# A minibinder against the hydrolase TatD

TatD is a hydrolase, here in a version from Pseudomonadota. The site addressed by this 70-residue minibinder spanned a helix near the target's N-terminus, another near its C-terminus, and the loops leading into them.

Target sequence: MNFTDMHIHLQDYKANCATDIIENARAAGVGRMVCAATAESDWPAVAALAEKYPHTVVPAFGVHPWYAGETAAGWEHRLHKRLLSAPEALVGESGLDGLRGDQAAQKTVFSVQAALAKELRRPLVIHAVKAVAALSAFLPQMPERFMIHSFNGRTEHLRPILNAGGYVSFSASILKNRDAGEIVRLVPEDRLLIETDGPYQGPEKGREQTPLFLPVLLAQLARWRREDAEKLAAAAEANAKEFIYGK

Starting binder sequence: MSDKEFLKVKTKFKKKVVKKFKKKFKKMSPTSEKQLDNLVDDAIKVKRDNFGSDNFDSDSFDELYDLLMD

Predicted structure:
């Protein structure tokens, strides 16, 4: 089986070497990792990893909602140029966080990134924490391909996303949601993605999450969906290719 | 599965996973070994949280091995 980690911050590993993370992932059948930037300051590190591991590391460039209030003048133009120089790049991590940061700045910065993703026909990677109601106002403005990464909300929040044609990814965070089975079953098979959000979401404090966890996560999602794990893995991989490449 | 039997099967599973990774790597770093050790513990925790310790058996380890090693 082949897996794609749809959302990982390879540049943020401290206890593990990013090279070991990538090479171990490939050996375990995780042949592709979408590496998401969080702010302009880490765009060069993400680009360097993607250049070192072409086709294995797919970059995403953007501004995470936590940093939306900290953008420097001209960041929009510099993002545009970066995306033009990396035709394989996604836009992200972007989005809204109702618990943290400057929510007004988040809406402005998110709107710029969604418009750019739509203009350039790039997939958009979205952080949404306690923010699905606010996100609903942006659904008509989404590019053709967008994903809510690491969904861990409620079913009523999930439905508007799916109705708009959005992809939804799951990470280890869904394993502790009491409604996980219902949530995971609600996502159509052709809209389901998987990720780690590594190095974050490790099972122990101070222990970094890695792409090696993806088969374990996938097996549990398949159990909740009451379907064959190999079939679900193939579907998730096909969805990842469609999301990233449009095919 | 008893605690004693569980530890024996876990140890055997970890050795099997490490051996397979050594064939795919020219060199295995201490960080890579720690990642595999953590993976075994995490996989067991996920299945035990959902099925109870008595339901974790050799077929559970075989399923996990196949998912990891293709």
């Amino acid at each position: 089986m082949n897996f794609t980690d749809m959302h990982i911050h390879l540049q943020d590993y401290k206890a593990n070497c990013a090279t070991d993370i990538i090479e171990n992932a490939r050996a375990a059948g995780v042949g592709r990792m979408v590496c998401a930037a969080t702010a302009e300051s880490d765009w060069p590190a993400v680009a360097a990893l993607a250049e070192k591991y072409p086709h294995t590391v797919v970059p995403a460039f953007g501004v995470h909602p936590w940093y939306a209030g900290e953008t420097a003048a001209g960041w929009e133009h510099r993002l545009h140029k970066r995306l033009l120089s990396a035709p394989e790049a996604l836009v992200g991590e972007s989005g809204l966080d109702g618990l943290r940061g400057d929510q007004a700045a988040q809406k402005t910065v998110f709107s710029v990134q969604a418009a750019l993703a739509k203009e350039l026909r790039r997939p958009l990677v979205i952080h949404a924490v306690k923010a699905v109601a606010a996100l609903s106002a942006f659904l008509p403005q989404m590019p053709e391909r967008f994903m809510i990464h690491s969904f861990n909300g409620r079913t009523e929040h999930l439905r508007p996303i799916l109705n708009a044609g959005g992809y939804v990814s799951f990470s280890a965070s869904i394993l502790k949601n009491r409604d996980a089975g219902e949530i995971v079953r609600l996502v159509p098979e052709d809209r389901l993605l998987i990720e780690t959000d590594g190095p974050y979401q490790g099972p122990e404090k101070g222990r970094e999450q890695t792409p090696l966890f993806l088969p374990v996560l996938l097996a549990q999602l398949a159990r909740w969906r009451r379907e064959d794990a190999e079939k679900l893995a193939a579907a998730a991989e096909a969805n990842a290719k469609e999301f990233i490449y449009g095919k | 599965m008893s605690d004693k039997e569980f530890l024996k099967v876990k140890t055997k599973f970890k050795k099997k996973v490490v051996k397979k990774f050594k064939k795919k790597f020219k060199k295995m770093s201490p960080t890579s070994e720690k990642q595999l050790d953590n993976l075994v513990d995490d996989a067991i925790k996920v299945k035990r949280d959902n099925f109870g310790s008595d339901n974790f058996d050799s077929d559970s380890f075989d399923e996990l091995y196949d998912l990891l090693m293709d």

All structures and binding effects described here came from computation, not from experiment. Each design added mutations to the template, meaning the best design up to that point, and was compared with it.

## Helices 2 and 3

The first design was Q35H/D42E. Binder Q35 had hydrogen-bonded to target N16 and N24 and rested against T210, while binder D42 lay on target P203 and F213 and formed a salt bridge with R207. Predicted affinity fell, and the binder could not be placed reliably. The rigid histidine or the longer acid may have upset these polar contacts, but their effects could not be separated.

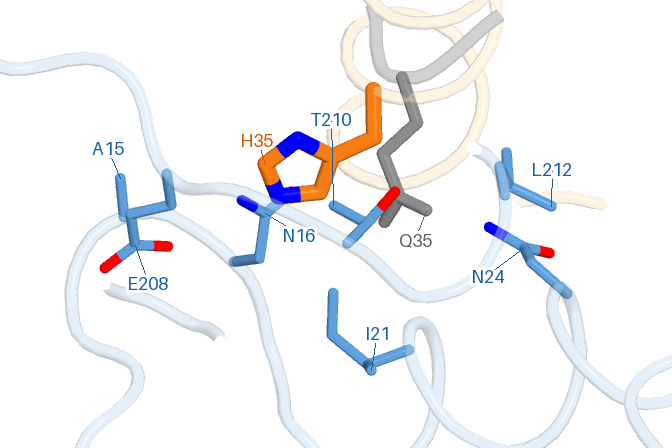
Q35H laid onto the template's pose near target N16, N24 and T210, with the old side chain gray, the new one orange and target residues blue. These views use one predicted model apiece and draw its polar contacts as dashes; the text counts only contacts that most of the models share.

V46T changed a binder valine that sat against target F213, V216 and Q220. This lowered predicted affinity and left no trustworthy pose. Threonine has nearly the shape of valine, so the likely cost was putting a hydroxyl on a largely nonpolar patch.

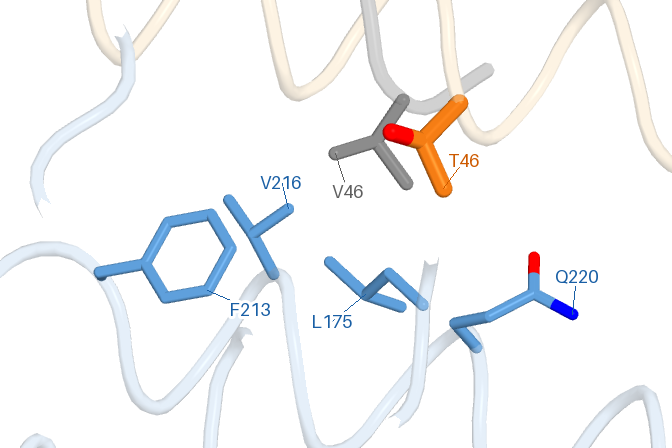
V46T beside target L175, F213, V216 and Q220.

D42E/L67A lengthened the acid paired with target R207 and trimmed a helix 3 leucine that touched target M1, P215 and A219. Predicted affinity dropped, with no clear binding mode. Alanine would cover less of that surface, although D42E, shared with the first design, could also have been responsible.

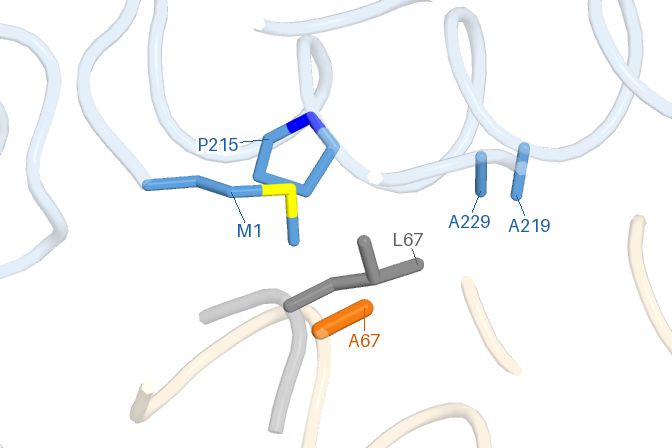
L67A laid onto the template's pose near target M1, P215 and A219.

In S32A/V46I, the serine had hydrogen-bonded to target N24, and the valine was the one facing target F213 and V216. Here too predicted affinity fell and the placement was uncertain. Alanine cannot make the serine's hydrogen bond, and isoleucine may have crowded the valine's space; either could explain the loss.

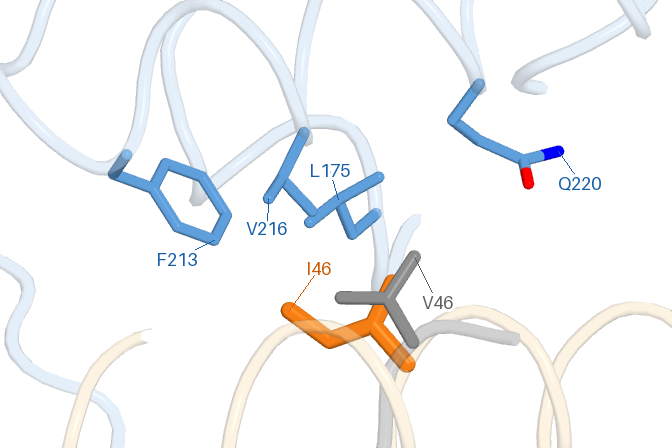
V46I with target L175, F213, V216 and Q220.

L39F replaced a helix 2 leucine whose only partner was target L212. Predicted affinity rose sharply. The phenylalanine reached target F213 and V216 as well as L212, probably filling a hydrophobic surface that leucine had only partly covered. Elsewhere, binder F25 gained target L212, T31 met target C17 and S32 bonded to target D20, while Q35 let go of target N16. This design became the template.

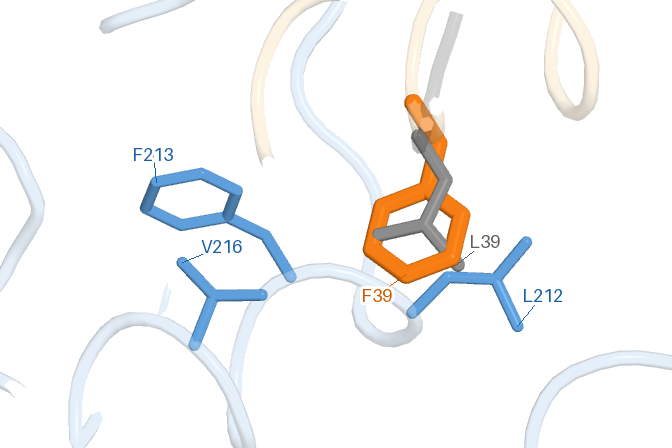
L39F next to target L212, F213 and V216.

## The loop after helix 1 and the middle of helix 2

F25Y/V46A altered the binder's loop phenylalanine, which lay on target N24, A27 and L212, and the valine on target F213 and V216. The result was a steep fall in predicted affinity, with no dependable pose. Shrinking the valine plausibly left a gap, though the tyrosine's share was unknown.

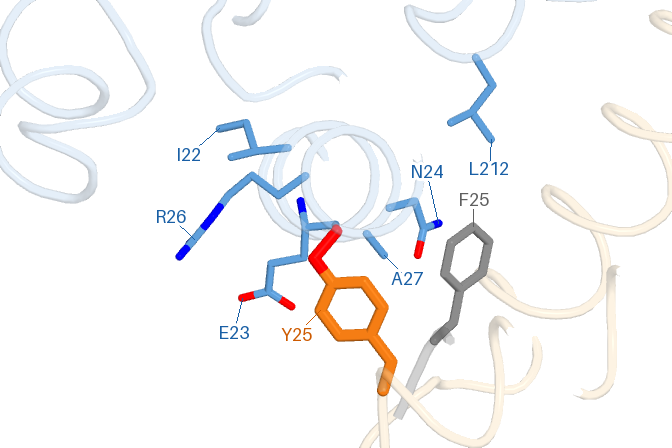
F25Y near target N24, A27 and L212.

F39A removed the ring spanning target L212, F213 and V216. Predicted affinity fell a long way, and the model found no convincing placement. As a single mutation, it supported the idea that this large side chain anchored the interface.

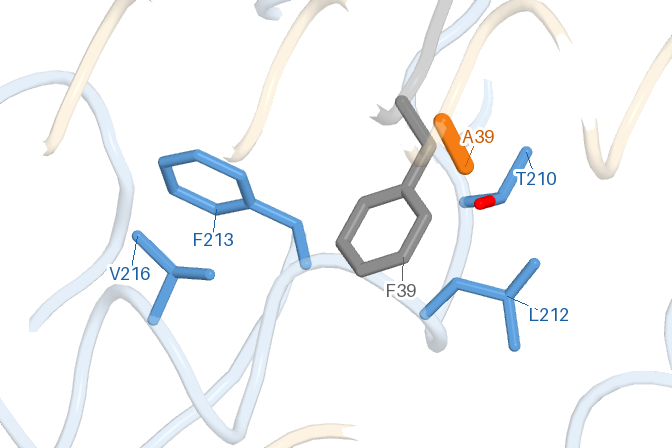
F39A with target T210, L212, F213 and V216.

F25Q/F39A took away both binder rings that touched target L212. Predicted affinity went down, and the binder settled in a shifted pose. Binder A39 kept only target L212, Q25 hydrogen-bonded to target N24 and touched A27, and binder F21 moved onto target A27, A28 and L212. That rearrangement may explain why the loss was smaller than with F39A alone.

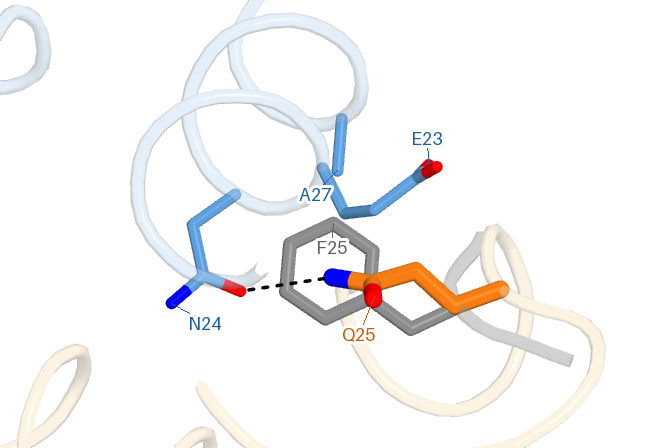
F25Q near target E23, N24 and A27, with the old binder laid onto the new pose.

F25L exchanged the ring on target N24, A27 and L212 for a branched aliphatic chain. A large fall in predicted affinity followed. The leucine touched target E23 and A27 but neither N24 nor L212, and binder F39 lost target F213. Being hydrophobic was apparently not enough here, and the ring's reach and flat shape probably mattered.

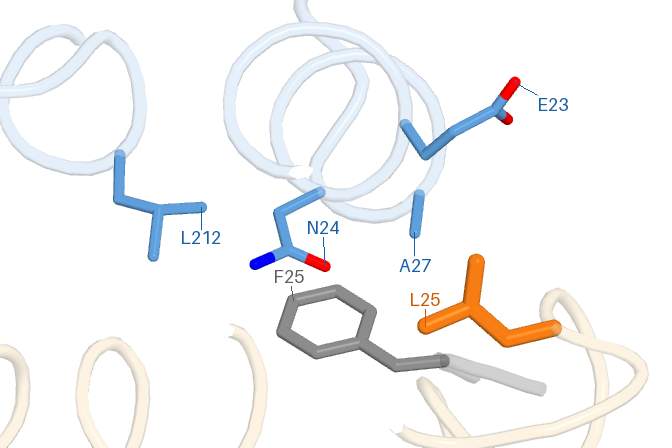
F25L among target E23, N24, A27 and L212.

## Along the face of helix 2

F21Y/Q35M changed a helix 1 phenylalanine that grazed target A28 and a glutamine that by then rested only on target T210. Predicted affinity rose. Binder Y21 remained marginal, whereas M35 lay against target Y13 and I21. Binder F39 traded target V216 for T210, and V46 gained target L175. A flexible, nonpolar methionine suited its new neighbours and seemed the likelier cause, but it was not tested alone. Both mutations entered the template.

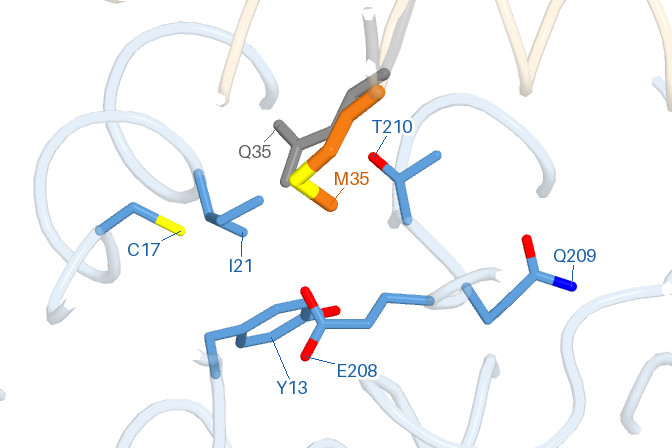
Q35M with target Y13, C17, I21 and T210.

N38E/D41Q involved two binder residues at target R207: the asparagine leaned on it and the aspartate formed a salt bridge with it. Predicted affinity fell steeply. E38 made its own salt bridge to the arginine, but Q41 had no lasting contact and the pose moved, costing binder F25 its hold on target N24 and L212 and S29 its bond to target D20. Relocating the charge may have pulled the binder out of register.

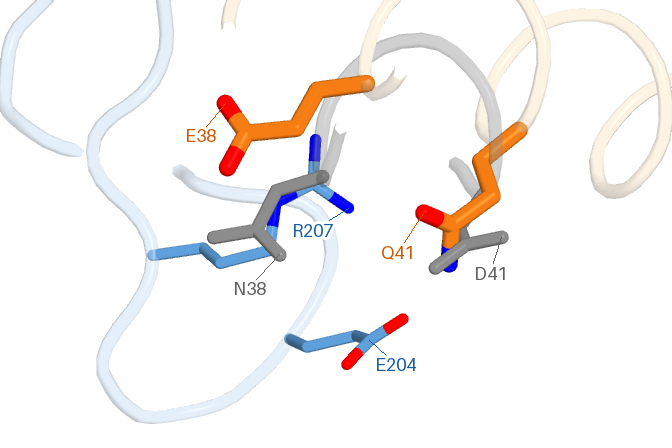
N38E/D41Q beside target E204 and R207.

S32Q lengthened a serine that hydrogen-bonded to target D20. Predicted affinity declined. The glutamine only brushed target N24, and in the shifted pose binder S29 lost target D20, F25 lost target L212 and M35 lost target Y13. A short hydroxyl side chain probably fitted this spot better.

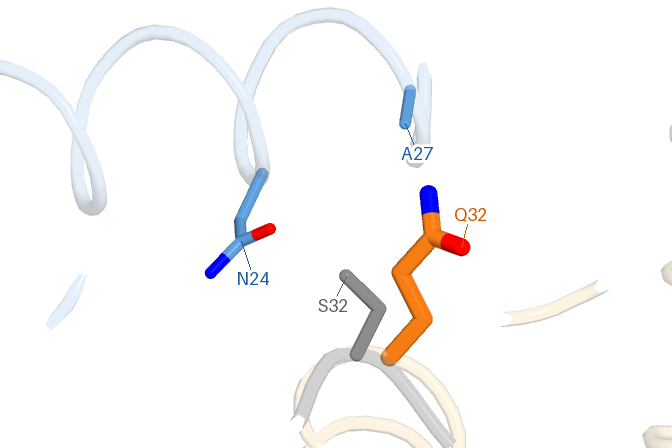
S32Q near target N24 and A27, with the old binder laid onto the new pose.

D42R/F51Y reversed the charge of the aspartate at target P203 and R207 and added a hydroxyl to the ring on target R223. There was a large drop in predicted affinity, and no pose could be trusted. Repulsion between binder R42 and target R207 was the obvious suspect, though the tyrosine could not be cleared.

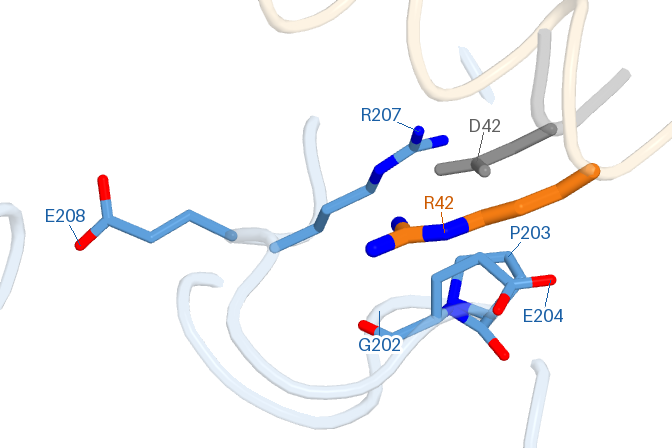
D42R laid onto the template's pose near target P203, E204 and R207.

## Around target A27 and V216

Y21W/F25L enlarged a residue that skimmed target A28 and replaced the ring on target N24, A27 and L212. Predicted affinity fell heavily. Binder W21 reached target A28 and L212, but L25 kept only A27, and M35 lost target Y13. The outcome resembled F25L alone, suggesting that a bigger ring at 21 could not stand in for one at 25.

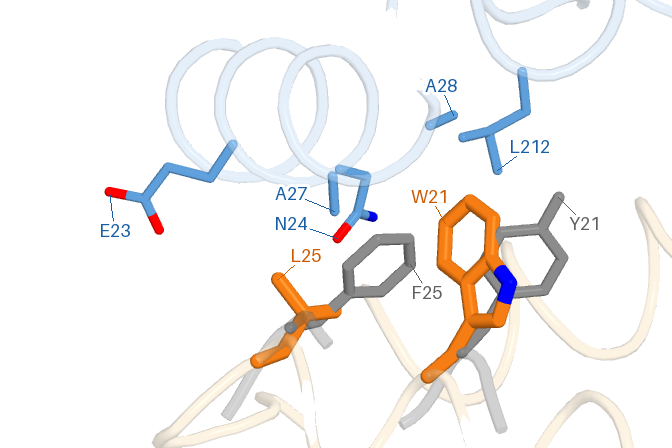
Y21W/F25L with target N24, A27, A28 and L212.

A43I added bulk to a binder alanine in light contact with target F213 and V216. It brought predicted affinity down. The isoleucine did pack against both, but binder F25 lost target L212, S32 lost target D20 and M35 lost target Y13. The larger side chain may have acted as a wedge, gaining local contact at the expense of the wider fit.

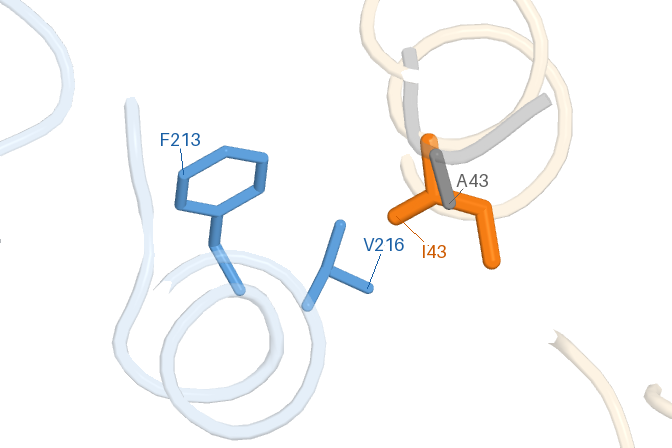
A43I facing target F213 and V216.

F25Y/D70Y changed the ring on target N24, A27 and L212 and the binder's last residue, an acid close to the like-charged target E230. Predicted affinity was essentially unchanged. Y25 lay on target E23, N24 and A27 and hydrogen-bonded to N24, but gave up L212, while Y70 just grazed target M1 and E230. Gains and losses may have cancelled, and the template was kept. Tyrosine thus looked tolerable at 25, pointing to V46A as the likelier problem in F25Y/V46A, although that design had a different template.

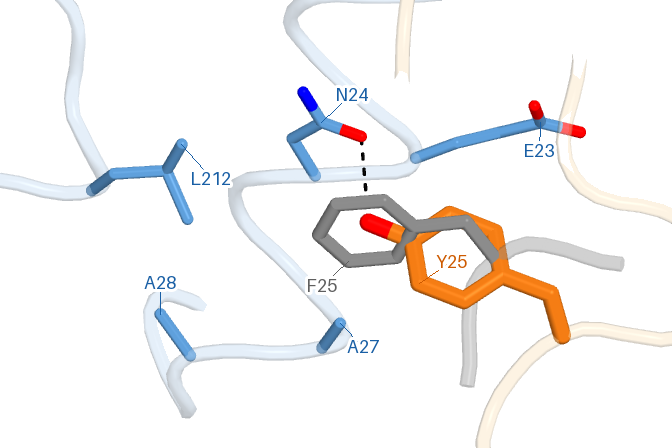
F25Y beside target E23, N24, A27 and L212.

## Helices 1 and 3

K24L/L67I replaced a binder lysine at the fringe of target A27 and the leucine on target P215 and A219. Predicted affinity went up, and the pair was carried forward. Binder L24 still made only glancing contact and I67 kept the leucine's partners, so the contacts did not explain the gain or assign it to either mutation.

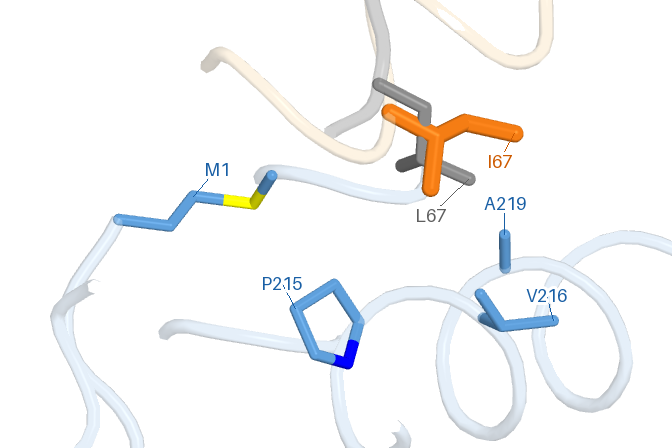
L67I near target M1, P215, V216 and A219.

L24R/D66K changed that fringe leucine by target A27 and an aspartate with no persistent target contact. Predicted affinity fell. Neither new side chain gained a partner, while binder S32 switched from target D20 to N24 and F39 lost target T210. The added positive charge may have been unfavorable, but the contacts offered no direct cause.

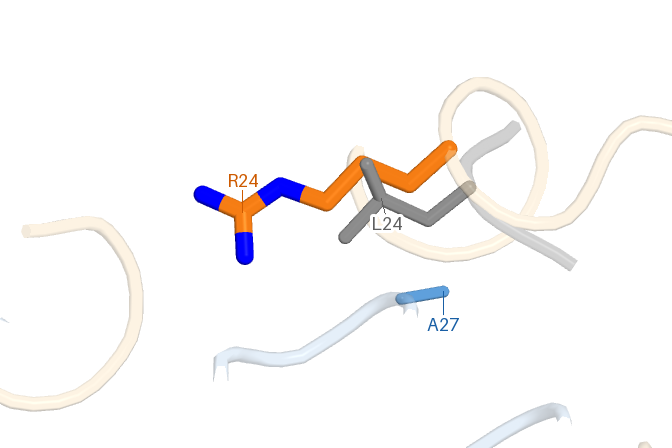
L24R next to target A27.

## The whole interface

The best design overall was the K24L/L67I template, which carried F21Y/K24L/Q35M/L39F/L67I relative to the start. Its predicted affinity was far higher than the starting binder's, and its interface was modelled with confidence.

Final binder sequence: MSDKEFLKVKTKFKKKVVKKYKKLFKKMSPTSEKMLDNFVDDAIKVKRDNFGSDNFDSDSFDELYDILMD

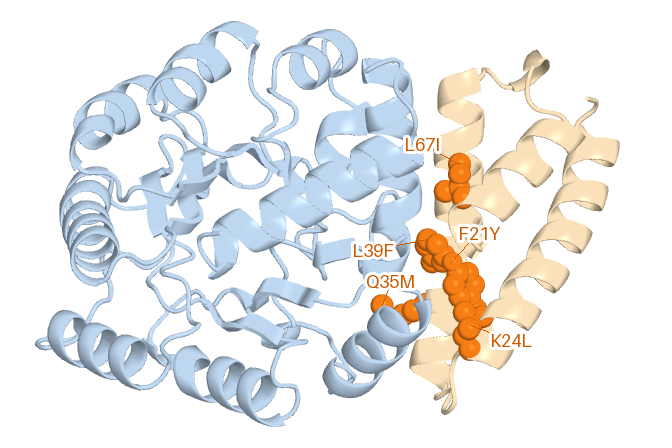
The final complex, with the target pale blue, the binder pale orange and the side chains that differ from the start as orange spheres.

The predictions favored a hydrophobic core around target L212, F213 and V216. It called for phenylalanine at binder 39, valine at 46, a small residue at 43 and an aromatic ring at 25, lying across target N24 and A27. Methionine at 35, on target Y13 and I21, and isoleucine at 67, on target P215 and A219, extended the nonpolar surface, though each arrived with a second mutation.

Around this core, the favored design kept short hydroxyl side chains at binder 29 and 32 for target D20, and aspartate at 42 for target R207. Binder N50 hydrogen-bonded to target Q220, and F51 rested on target R223. The predictions argued against shrinking 39, losing the ring at 25, making 46 polar and adding bulk at 32 or 43. On evidence from paired mutations only, they also disfavored resizing 46 and lengthening, moving or reversing the acidic side chains that faced target R207.